Designing a minibinder against a Stenotrophomonas maltophilia surface-adhesin E family protein

Target sequence: MKRMFFLLIAVAPAMAIAAGDDSRWLSIGRSPSGIETSVDKETVVRSGGNVTVWLRFTNGGKPLPRGDARVTEHKARIRYSCEAMTATYLSQSMHDNKGEYISGGPLSSVDAISPDSVNESVWRLFCTNP

Starting binder: MSEEIEERIEKLYERMKEIKKKIKKMNPDAGFMLMMLLAGLEEKLEKVKEEGDEEAVDEFEEELDEFEKKVNR

A model of the two together, with the target as the first chain:
Amino acid sequence: MKRMFFLLIAVAPAMAIAAGDDSRWLSIGRSPSGIETSVDKETVVRSGGNVTVWLRFTNGGKPLPRGDARVTEHKARIRYSCEAMTATYLSQSMHDNKGEYISGGPLSSVDAISPDSVNESVWRLFCTNP
Amino acid sequence: MSEEIEERIEKLYERMKEIKKKIKKMNPDAGFMLMMLLAGLEEKLEKVKEEGDEEAVDEFEEELDEFEKKVNR
């Protein structure tokens, strides 16, 4: 008599999700001017009603407007308070088309999340979805 | 730090506050990245205030001038 046990294999290798290529960057939108905003799925941290993410801003490989003309990639680490609806800027880094660091550093500014803003889109993605 | 330098730094903070108001009225995609760049300048001004010398203030003011030109484009 064969007895089959229903076995739930709950061990998914976390490394398969964090494959470490361009697929880690989830596009959350492209502006009319062509600026693409992406979030790094592999570095999302949730703690105490806050969610902390890395955002990436790109312009199809072209320089980002209105900053240093060498910059093609702008990354920012932002902590969102889901209940208070605030964004705390933690750090940023800017890079050229070869991936070389241009400028950046720690930040400490706090903003209220405005309607129809990039911050609202990110807050909606992480704070209003289970 | 001299009273003159303290006054210059206070005026720089007020100038950045006005630039922030301009950025908040811009198209959201252009304004968001400029707001991040401005946040970086706010951190630099805090360091300039801690140093308190005239050369650091002069250099910061030049950087803020160049930034404001890009905001006004």

All structures and binding effects here are computed predictions; none come from measurements.

1. Problem: Is K69E predicted to improve binding over the starting design, our first reference? Solution: No, it is neither better nor worse. This position in binder helix 3 makes no lasting target contact as lysine or glutamate, which probably explains why reversing its charge matters little.

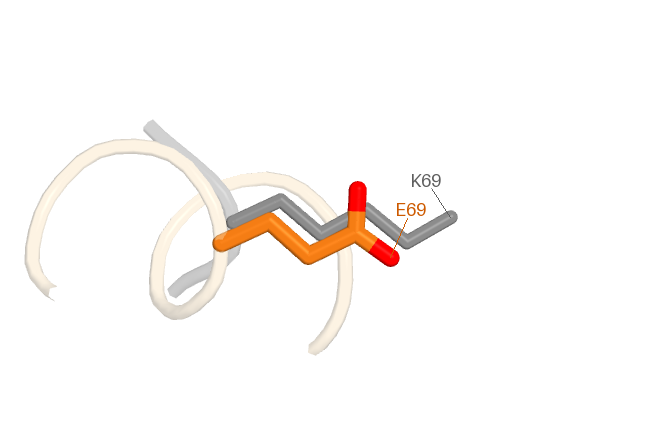
K69E, with no target residue near enough to draw; close-ups show old side chains in gray, new ones in orange and target residues in blue. Dashes in these pictures mark polar contacts in a single prediction; a bond that most other predictions lack is treated as absent in the text.

2. Problem: Does E43Y make the modelled association less stable? Solution: Yes, far less. E43, in binder helix 2, rests against target L107 and hydrogen-bonds to the side chain and backbone of S108. The mutant cannot be placed reliably, but a bulky ring plausibly fails to replace those bonds.

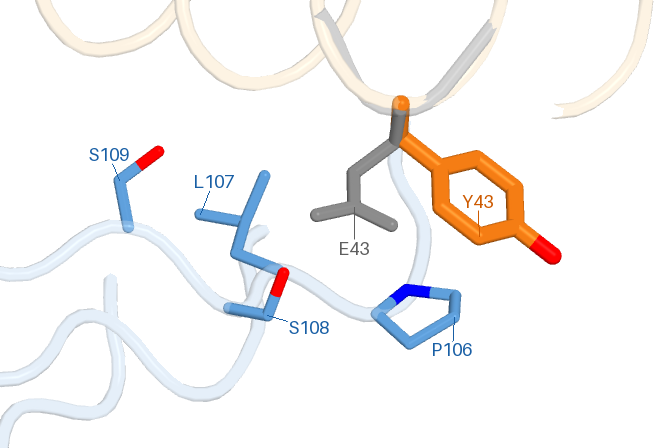
E43Y laid onto the reference pose, beside target P106, L107, S108 and S109.

3. Problem: Does M36F cost us any predicted binding? Solution: No, binding holds. M36, in binder helix 2, lies against target strand residues H74, A76 and Y89. Phenylalanine keeps these and reaches F57 and I78, but binder contacts with the target's P65–G67 loop thin out, perhaps cancelling the gain.

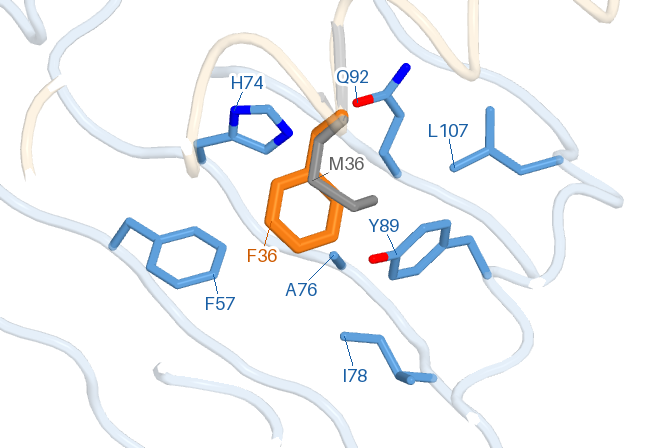
M36F among target F57, H74, A76, I78 and Y89.

4. Problem: Weaker or stronger in the model: the binder with M35N/L37E? Solution: Neither. In binder helix 2, N35 hydrogen-bonds to target D111, which methionine only grazed. E37 keeps leucine's contact with target M94 but loses H74. The effects may offset each other, and the starting design remains the reference.

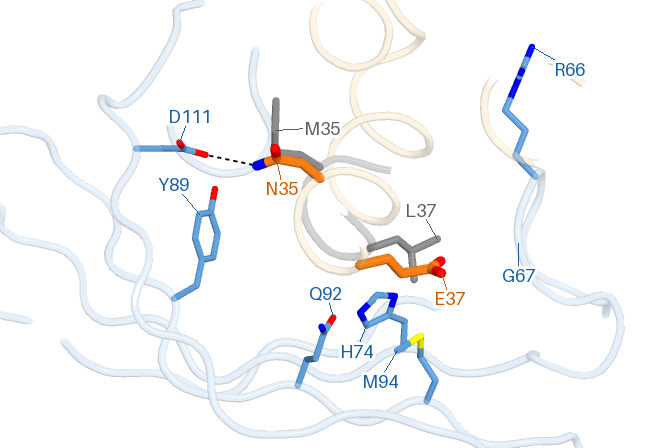
M35N/L37E near target H74, M94 and D111.

5. Problem: Does F32R represent a predicted improvement? Solution: No, a large regression. F32, in binder helix 2, nestles among target F57, I78, Y89, V118 and N119. No dependable pose emerges for the mutant; burying a charge in this largely nonpolar patch is the likely trouble.

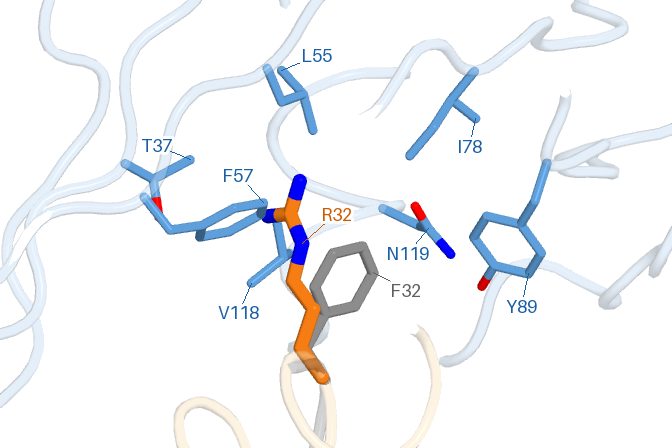
F32R laid onto the reference pose, among target F57, I78, Y89 and V118.

6. Problem: Is M36V expected to destabilize the association? Solution: No, it becomes more stable, and this mutant is now the reference. Valine retains target H74, A76 and Y89, adds F57, and touches Q92 where methionine made a backbone hydrogen bond. Binder D29 loses its bonds to target S31 and S33. Since phenylalanine also reached F57 without benefit, a compact side chain may simply seat the helix better.

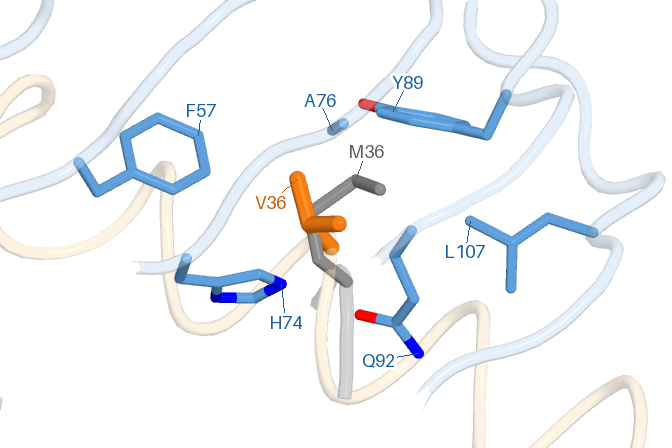
M36V beside target F57, H74, A76, Y89 and Q92.

7. Problem: Does N27R cost us anything in computed binding? Solution: Yes, a great deal. Both residues, in the binder loop before helix 2, touch target P32, so the local contact does not explain it. Elsewhere, a salt bridge from binder K20 to target D111 disappears, which may contribute.

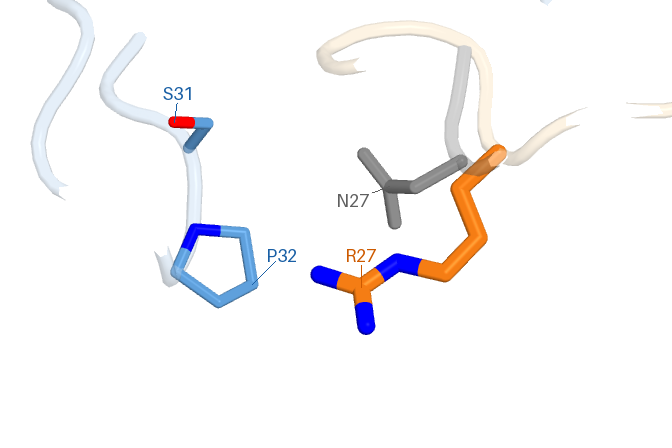
N27R near target S31 and P32.

8. Problem: Is predicted binding weaker or stronger with R73N? Solution: Stronger, and we carry it forward. The binder's terminal arginine sits close to target R66, pairing like charges. Asparagine presumably relieves that repulsion, and a backbone hydrogen bond to R66 appears.

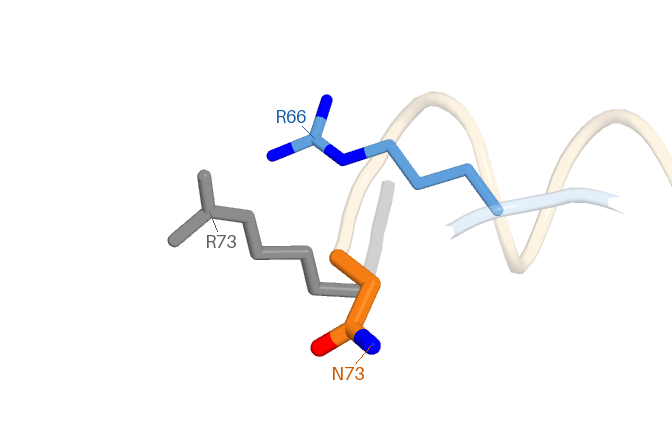
R73N beside target R66.

9. Problem: Does M33L/L34F improve modelled binding? Solution: No, it falls sharply. In binder helix 2, L33 keeps target F57 but trades L64 and H74 for I35 and P65. F34 gives up leucine's contact with target R66 and only brushes P65. Binder K70 also loses a hydrogen bond to target G67. A poorer fit along this target loop is plausible, though either mutation could be responsible.

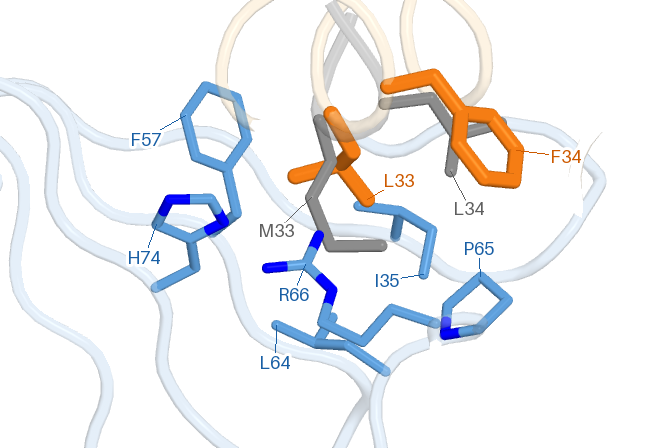
M33L/L34F with target I35, F57, L64, P65, R66 and H74.

10. Problem: Does P28E/M33F make the predicted complex less stable? Solution: Yes. Near the start of binder helix 2, E28 touches target S117, which proline only skimmed. F33 gains target I35 and P65 but loses H74, while binder N27 and D29 slip away from the target's G29–P32 stretch. The rigid ring, the loss of proline or an acid near target D116 could each be at fault.

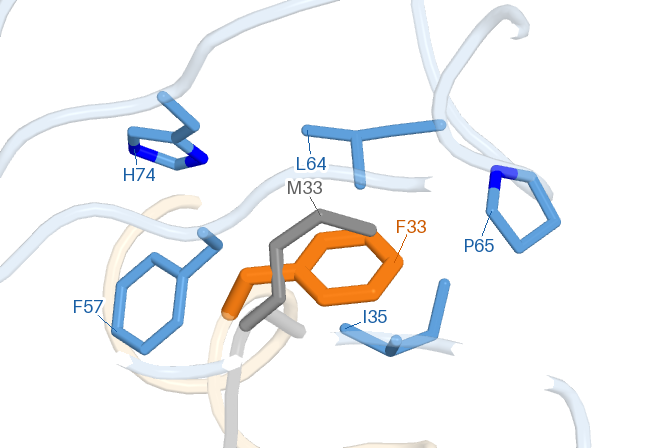
M33F among target I35, F57, L64, P65 and H74.

11. Problem: Does F32V/L37Y cost us predicted binding? Solution: No, it gains binding and becomes the reference. V32 keeps target F57, V118 and N119 while releasing L55, I78 and Y89. Y37 keeps target M94 but loses H74. Binder D29 regains hydrogen bonds to target S31 and S33, suggesting that the helix settles differently. Neither mutation can take the credit alone.

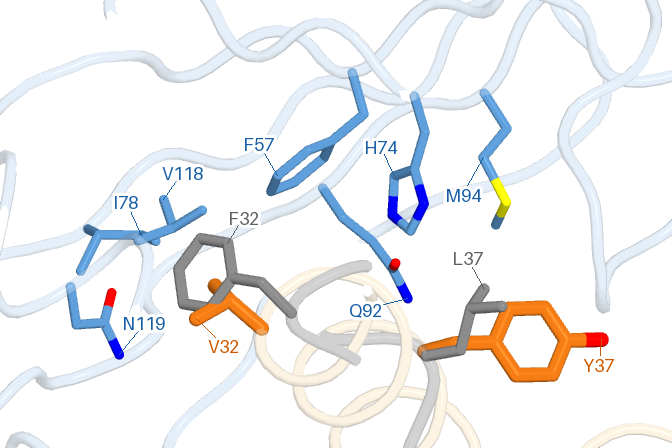
F32V/L37Y with target F57, M94, V118 and N119.

12. Problem: Weaker or stronger, by prediction: the binder with A30L? Solution: Weaker. A30, in binder helix 2, makes only glancing contact with target I35. Leucine reaches target R66, but binder M33 loses I35, so the added bulk may displace a useful neighbor.

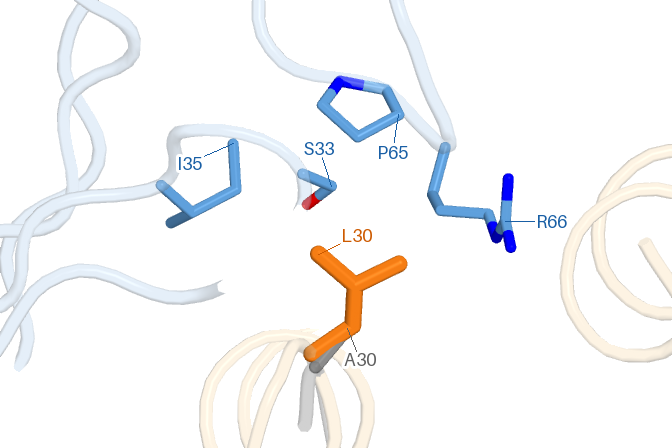
A30L near target S33, I35, P65 and R66.

13. Problem: Is K24A a computed improvement in binding? Solution: No, a regression. In the current reference, K24 of binder helix 1 forms a salt bridge with target D111, which alanine cannot make. Binder K20 takes up a bridge to D111, but apparently does not compensate fully.

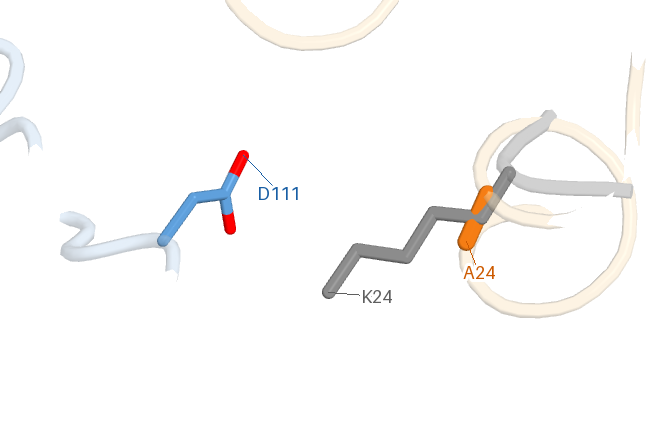
K24A beside target D111.

14. Problem: Does L34I/E43V make the modelled association less stable? Solution: Yes, much less, leaving no trustworthy pose. In the reference, binder L34 leans on target R66 and E43 bonds to target S108. Valine, like tyrosine earlier, removes the carboxylate, a likely cause. Yet both mutants that replace L34 also fare badly, so isoleucine may share the blame.

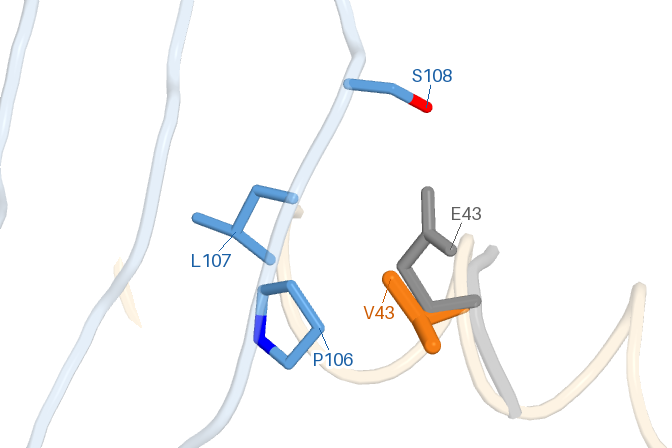
E43V laid onto the reference pose, beside target P106, L107 and S108.

15. Problem: Does M33L alone carry a predicted cost? Solution: Yes, binding is lost. Leucine keeps target F57, L64 and H74 but misses I35, which binder M33 now also touches. Methionine's long, flexible chain may span this patch better than either branched leucine or rigid phenylalanine.

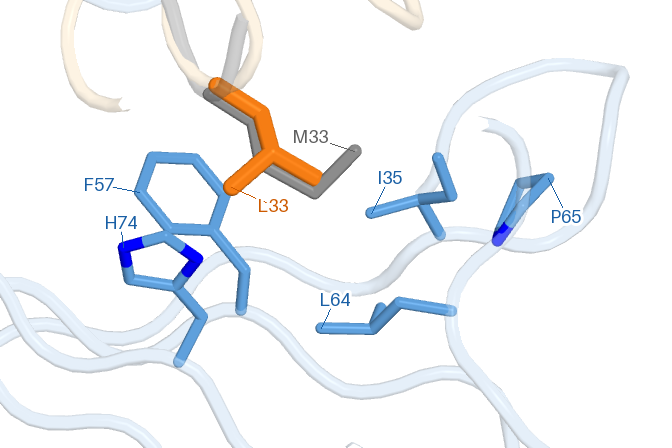
M33L among target I35, F57, L64 and H74.

16. Problem: Is binding expected to be weaker or stronger with N27D/D29H? Solution: Stronger, and we keep both. Binder D27 rests against target S31, whereas asparagine only grazed R66. H29 gives up aspartate's bonds to target S31 and S33, but lies across G29, R30, S31, I35 and V118 and hydrogen-bonds to T37. That broad fit could explain the gain, although neither mutation is tested alone.

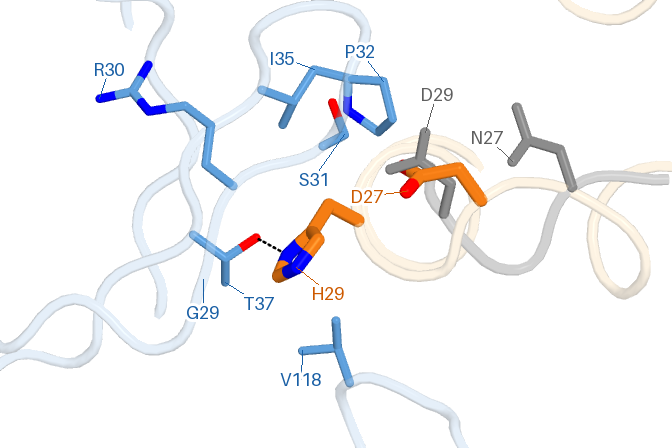
N27D/D29H with target G29, R30, S31, I35, T37 and V118.

This last mutant is the best overall. It carries N27D/D29H/F32V/M36V/L37Y/R73N, has a confidently modelled interface, and is predicted to bind far better than the starting design.

Final binder: MSEEIEERIEKLYERMKEIKKKIKKMDPHAGVMLMVYLAGLEEKLEKVKEEGDEEAVDEFEEELDEFEKKVNN

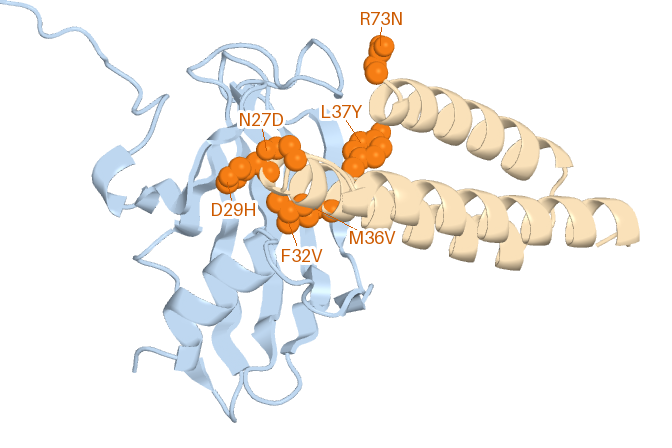
The final complex, with the target pale blue, the binder pale orange and side chains that differ from the start as orange spheres.

What does this target want from a binder? The predictions favor a nonpolar face on binder helix 2, laid against the target's strands around F57, H74 and Y89. That means compact valine at 36, flexible methionine at 33 and small alanine at 30. Valine at 32 is favored together with tyrosine at 37, and leucine at 34 is worth keeping against target R66.

Around that core, they favor binder K24 paired with target D111, E43 bonded to target S108, and H29, alongside D27, reaching target T37. The backbone at binder K70 and V71 also holds target R66, with neutral asparagine preferred to arginine at nearby 73. They disfavor arginine at binder 27 or 32, extra bulk at 30, leucine at 33, and removing the charged side chains at 24 or 43.